# A minibinder against glutathione S-transferase

The target is a glutathione S-transferase from Betaproteobacteria.

Target sequence: MKLLGSKTSPYVRKVRVLMAEKGLAHEFVEESVWADTTSVGRFNPLTKVPVLVLGDGTCLYDSSVITEYLDGLATPSLIPAAGRSRAITRRNESLGDGLCDAAVAIVLERKREAARQDPAVLNRQRSKVDAAIATYAELLSRSEWLGGAAPALDDLAAGCALFYVEFRLPEVNWRERHESLRRWAEKLEARPSFASTRPA

Starting binder sequence: MDEALRQLLSDLEKDKRFYEEQFRKATGDPAARAELEEMIEEFEIAIATIEASRGSSESAKRAVLRNVRRRHAEFSDLYRRYQ

Every structure described here, and every effect on binding, is a computational estimate rather than a measurement.

## The surface around target P170

The first design combines P30E, T49A, N67E and R71F. Binder P30 has no lasting target contact, T49 and N67 rest on target P170, and N67 also hydrogen-bonds to the backbone of target E166. Binder R71 lies against target F167, near the like charge of R168. When introduced into the starting binder, these mutations severely impair predicted binding. No reliable bound arrangement emerges. Shrinking residue 49 and bringing an acid near target E166 are plausible causes, though neither is tested alone.

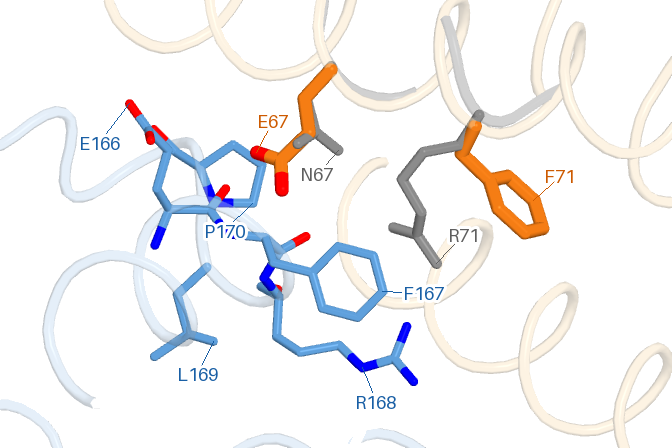
N67E and R71F overlaid on the earlier pose near target E166, F167, R168 and P170, with old side chains gray, new ones orange and target residues blue. Dashes in these pictures mark polar contacts in a single prediction; the text follows the consensus of the predictions, so the two can differ.

T49Y and A63Y put aromatic rings where the binder touches target P170 and N173, respectively. Benchmarked against the current lead, still the starting binder, this design ranks far lower for predicted binding. Its placement is uncertain, perhaps because one or both sites lack room for tyrosine.

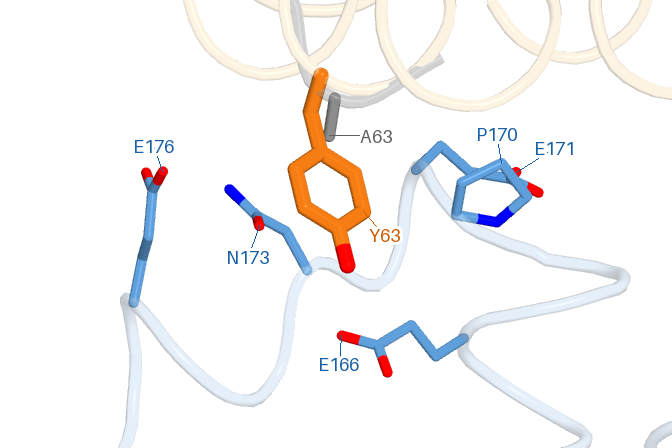
A63Y overlaid on the earlier pose near target P170, N173 and E176.

Next come E37H, I45Q, N67H and R71A. Binder E37 has no stable partner on the target, I45 nestles among target V107, K111 and R168, and N67 and R71 together meet target E166, F167 and P170. From what the model says, the combination likely diminishes binding greatly. It yields no dependable complex. Polar glutamine and short alanine could both sacrifice nonpolar contact, but the effects cannot be separated.

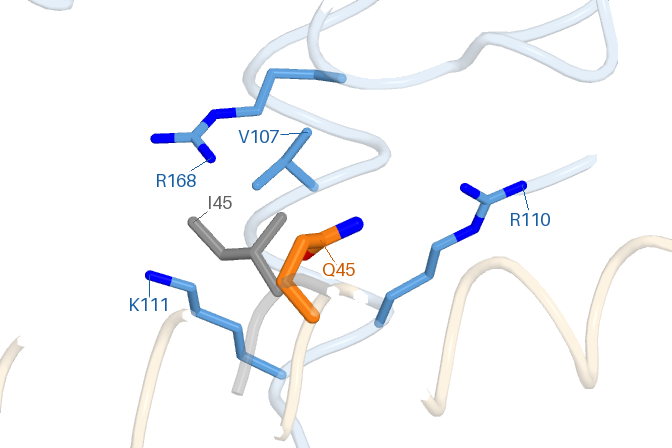
I45Q beside target V107, R110, K111 and R168.

## The periphery and helix 3

E37D shortens that same binder glutamate by one methylene group and keeps its charge. This conservative mutation sharply weakens predicted binding. The binder no longer has a well-defined position, and since E37 held no steady contact, the contacts do not explain the result.

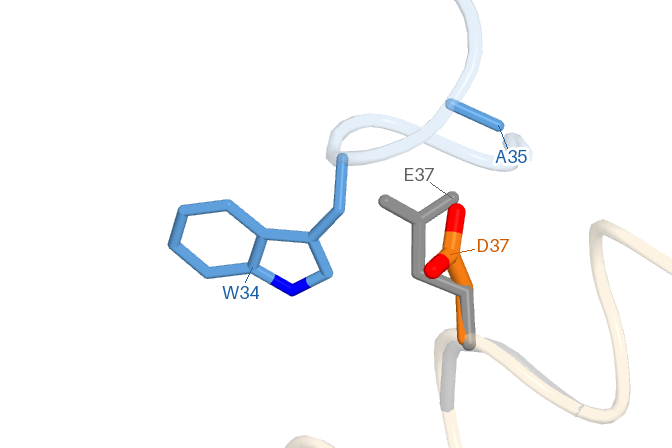
E37D overlaid on the earlier pose near target W34 and A35.

A63I and N67D alter helix 3, where the alanine touches target N173 and the asparagine meets target P170 and the E166 backbone. The design's modelled grip is much looser than before, with no clear binding mode. Unlike asparagine, aspartate cannot donate a side-chain hydrogen bond, and target E166 may repel it. Crowding by isoleucine is also possible.

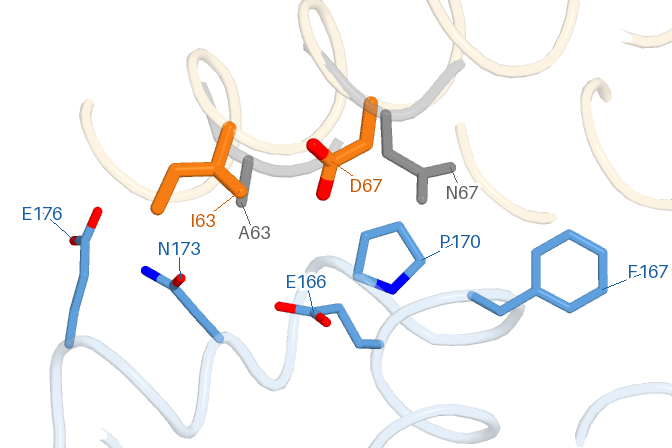
A63I and N67D overlaid on the earlier pose near target E166, P170 and N173.

F23Y adds a hydroxyl to a ring in binder helix 1 that has no regular contact with the target. When introduced, it improves predicted binding, and this design becomes the current lead. Y23 makes no regular contact either, so any benefit is presumably indirect, perhaps through the packing of the binder's own helices.

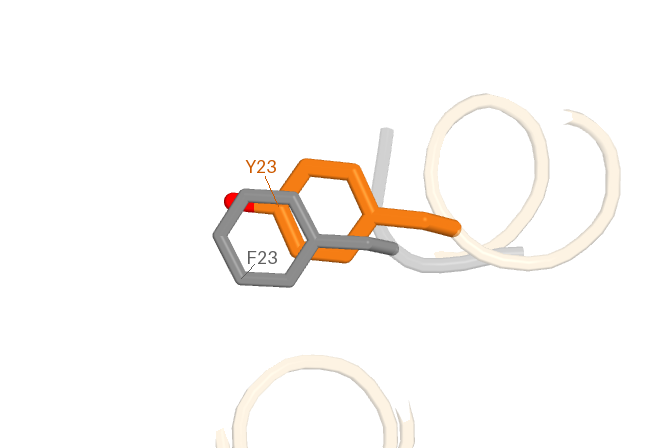
F23Y, with no target residue close enough to be drawn.

## Contacts with target R168 and N173

E42D shortens the binder's salt-bridge partner for target R168, while A52I enlarges a residue lying against target R110. Compared with the current lead, the design ranks far lower for computed binding and cannot be placed with confidence. Aspartate may fall short of R168, or isoleucine may push against R110.

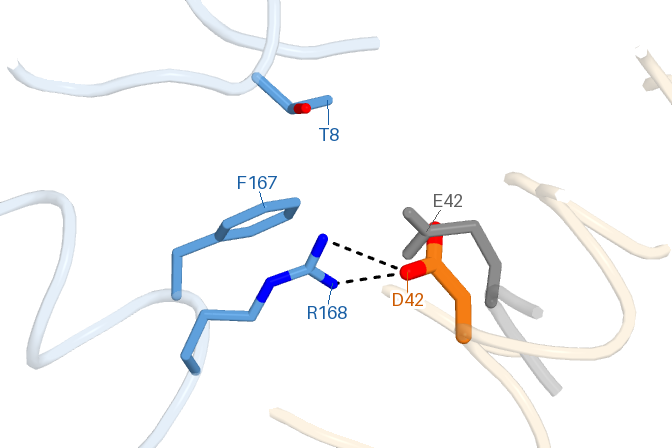
E42D beside target T8, F167 and R168.

A60T replaces a binder alanine that touches target E171. According to the model, it likely diminishes binding by a wide margin. T60 keeps the E171 contact and gains a hydrogen bond to target N173, but binder A63 loses its contact with N173. The new bond may come at the expense of a close fit along the helix.

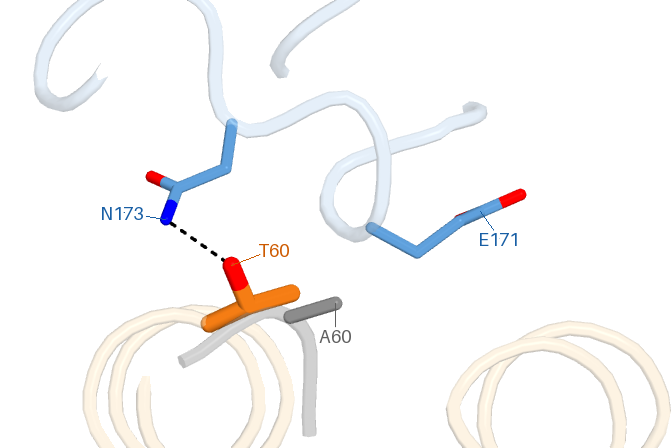
A60T beside target E171 and N173.

R66K and N67E change adjacent binder residues. In the current lead, R66 only grazes target N173, while N67 holds target P170 and the E166 backbone. This pair of mutations greatly weakens predicted binding and leaves the complex unresolved. Repulsion from target E166 is possible, but loss of the asparagine's particular fit would also cover the histidine design. Every replacement of N67 has companions, so this remains an inference.

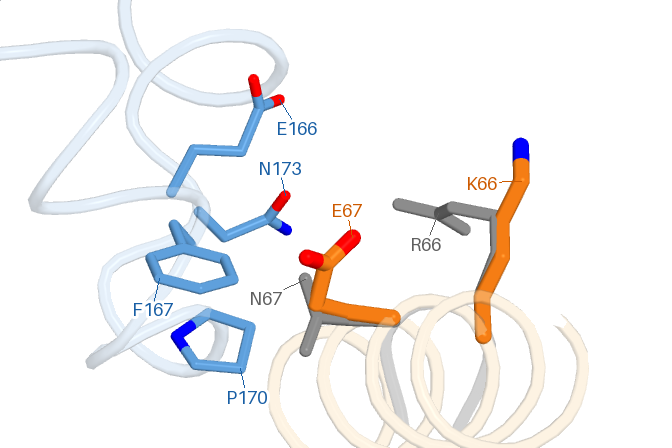
N67E and R66K overlaid on the earlier pose near target E166, F167, P170 and N173.

## Helix 2 against target R110, K111 and R168

I45L moves the branch point of the binder side chain that sits among target V107, K111 and R168. The predicted grip is about as tight as before, and the current lead keeps I45. Of those partners, L45 retains only K111. Elsewhere, binder E38 gains packing against target S32, and N67 gains a hydrogen bond to the backbone of target F167, which may offset the loss.

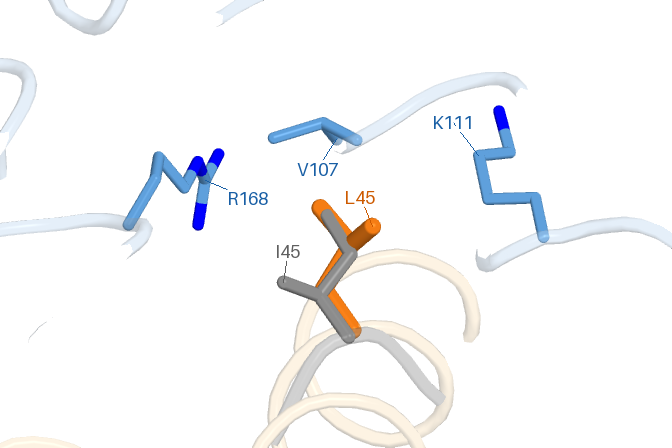
I45L beside target V107, K111 and R168.

Another design joins E41D, A52L, A63P and R66F. Binder E41 lies along target K111 and forms a salt bridge with it, A52 touches target R110, and A63 meets target N173, which R66 just brushes. Introduced together, the mutations severely impair predicted binding, and no trustworthy pose results. Proline may disrupt helix 3, and leucine, like isoleucine earlier, may be too large at position 52.

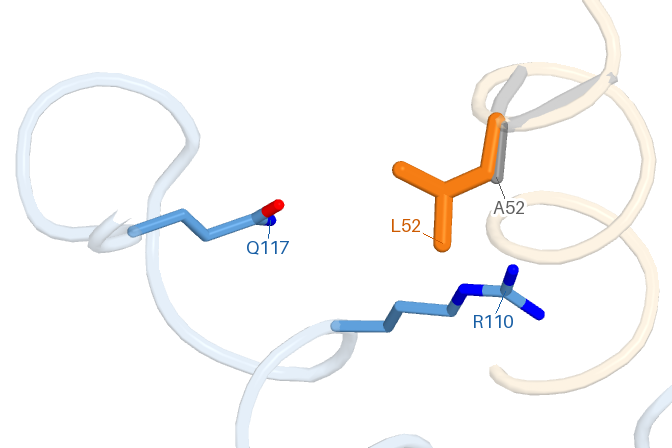
A52L overlaid on the earlier pose near target R110 and Q117.

I45W and T49Q enlarge the binder residue facing target V107, K111 and R168 and the one facing P170. Set against the current lead, the design ranks far lower for predicted binding. Its contacts cannot be assigned reliably. Since leucine is tolerated at position 45, tryptophan may exceed the available space, while polar glutamine may suit the P170 ring poorly.

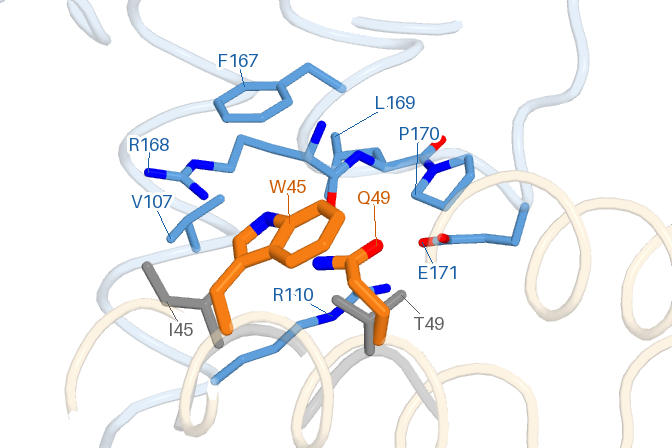
I45W and T49Q overlaid on the earlier pose near target V107, R110, R168 and P170.

E38F and T49I replace a binder glutamate hydrogen-bonded to target S32 and the threonine resting on target P170. The model indicates that the pair likely enhances binding, and both join F23Y in the current lead. F38 lies against target T8 and A200, while I49 reaches target R168 as well as P170. Isoleucine is branched like threonine but nonpolar, which plausibly suits the proline ring and the arginine's hydrocarbon stem. Either mutation, or both, could supply the gain.

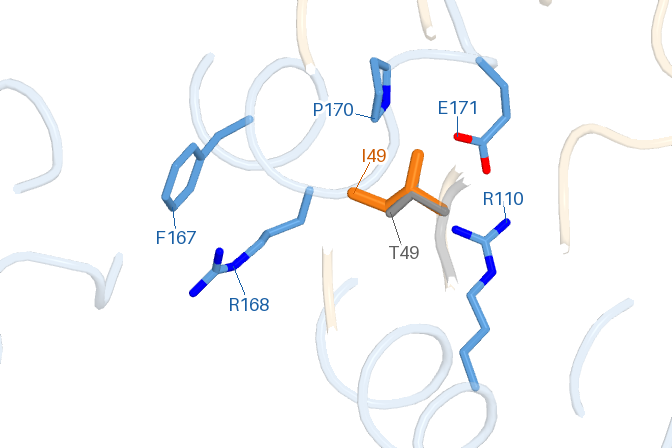
T49I beside target R110, F167, R168, P170 and E171.

## The flanks of helices 2 and 3

E51R changes a helix 2 residue with no persistent target contact. This charge reversal in the binder weakens predicted binding and is not kept. R51 finds no stable partner, and binder F38 loses touch with target A200. Added positive charge may be unwelcome on a helix facing basic target residues, but the contacts establish no cause.

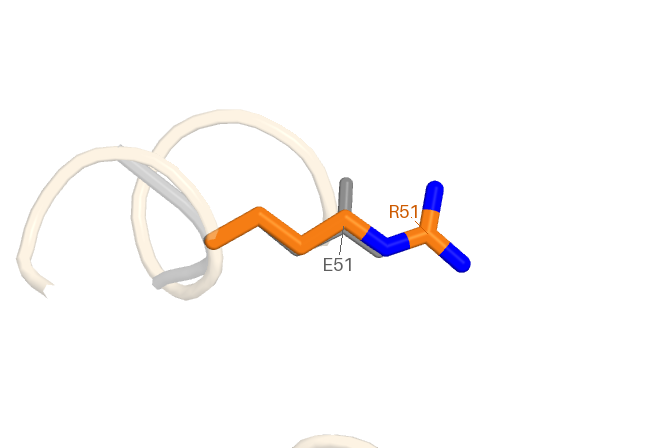
E51R, with no target residue close enough to be drawn.

E41N, A46L, R54K and H72R come together. Of the original binder residues, only E41 steadily engages the target, through packing and a salt bridge with K111. The design's modelled grip is tighter than before, and all four mutations enter the current lead. N41 hydrogen-bonds to target K111, while the others still make no steady contact and may act through the binder's fold. Binder F38 again loses target A200, so neither that contact nor the K111 salt bridge appears essential.

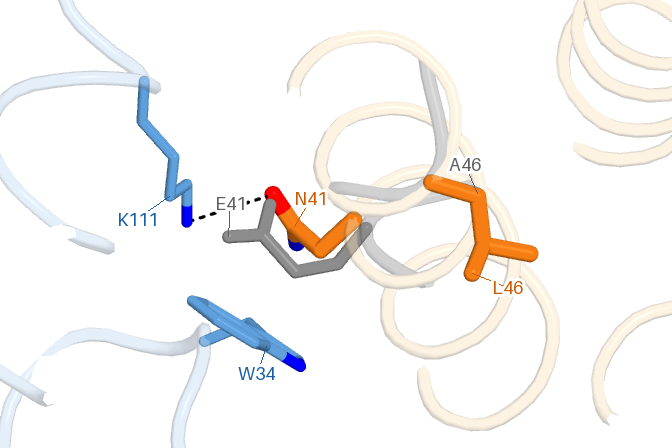
E41N and A46L with target W34 and K111.

A63S and R66H alter the binder alanine resting on target N173 and the arginine that skims it. Benchmarked against the current lead, the design ranks about equally for predicted binding and is not carried forward. S63 keeps the N173 contact and hydrogen-bonds to the backbone of target P170, while H66 has no lasting partner. Binder S59 gains hydrogen bonds to target N173 and E176, but binder R70 approaches the like-charged target R198. These effects may cancel.

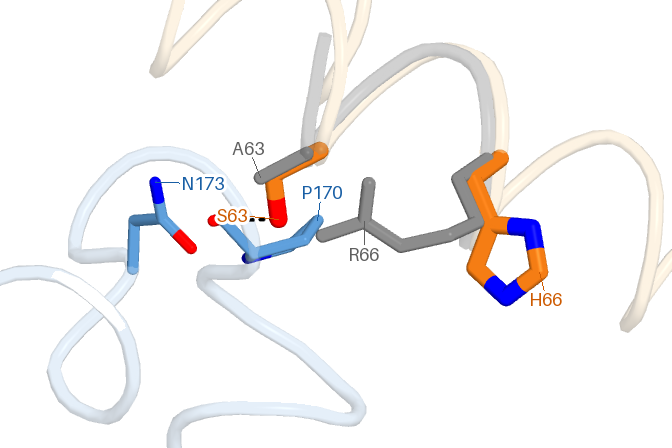
A63S and R66H beside target P170 and N173.

## The interface as a whole

The best design overall carries F23Y, E38F, E41N, A46L, T49I, R54K and H72R. It ranks far above the starting binder for predicted binding, and its interface is modelled with confidence.

Final binder sequence: MDEALRQLLSDLEKDKRFYEEQYRKATGDPAARAELEFMINEFEILIAIIEASKGSSESAKRAVLRNVRRRRAEFSDLYRRYQ

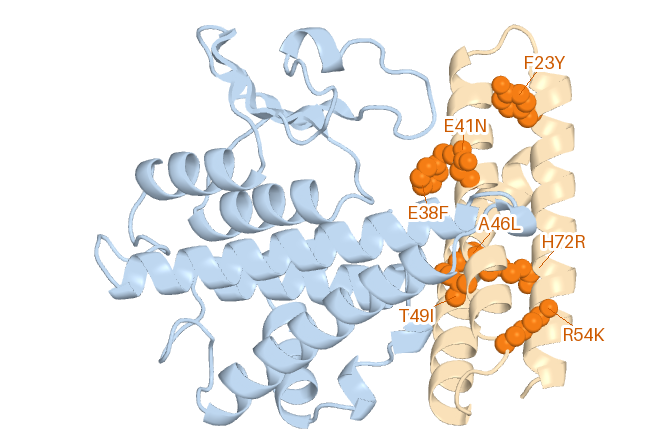
The whole final complex, with the target pale blue, the binder pale orange and side chains that differ from the start as orange spheres.

On binder helix 2, the predictions favor medium-sized aliphatic side chains: isoleucine or leucine at 45, by target V107, K111 and R168, and isoleucine at 49, against target R168 and P170. Around these, they favor glutamate at 42 for the salt bridge to target R168, a polar partner for target K111 at 41, and phenylalanine at 38 against target T8. Small alanines remain at 48 and 52, against target R110.

On helix 3, they favor alanine at 60 against target E171, alanine or serine at 63 against target N173, and asparagine at 67. Binder N67 rests on target P170 alongside V64, although its hydrogen bond to target E166 is not seen in the final complex. Binder R71 stays against target F167 despite the nearby positive charge.

The predictions disfavor threonine at 60 and, on evidence from combined mutations only, bulky residues at 52 or 63, proline at 63, tryptophan or glutamine at 45, and acids or histidine at 67. Positions without steady target contact also count: tyrosine is favored at 23, whereas aspartate at 37 and arginine at 51 are predicted to cost binding.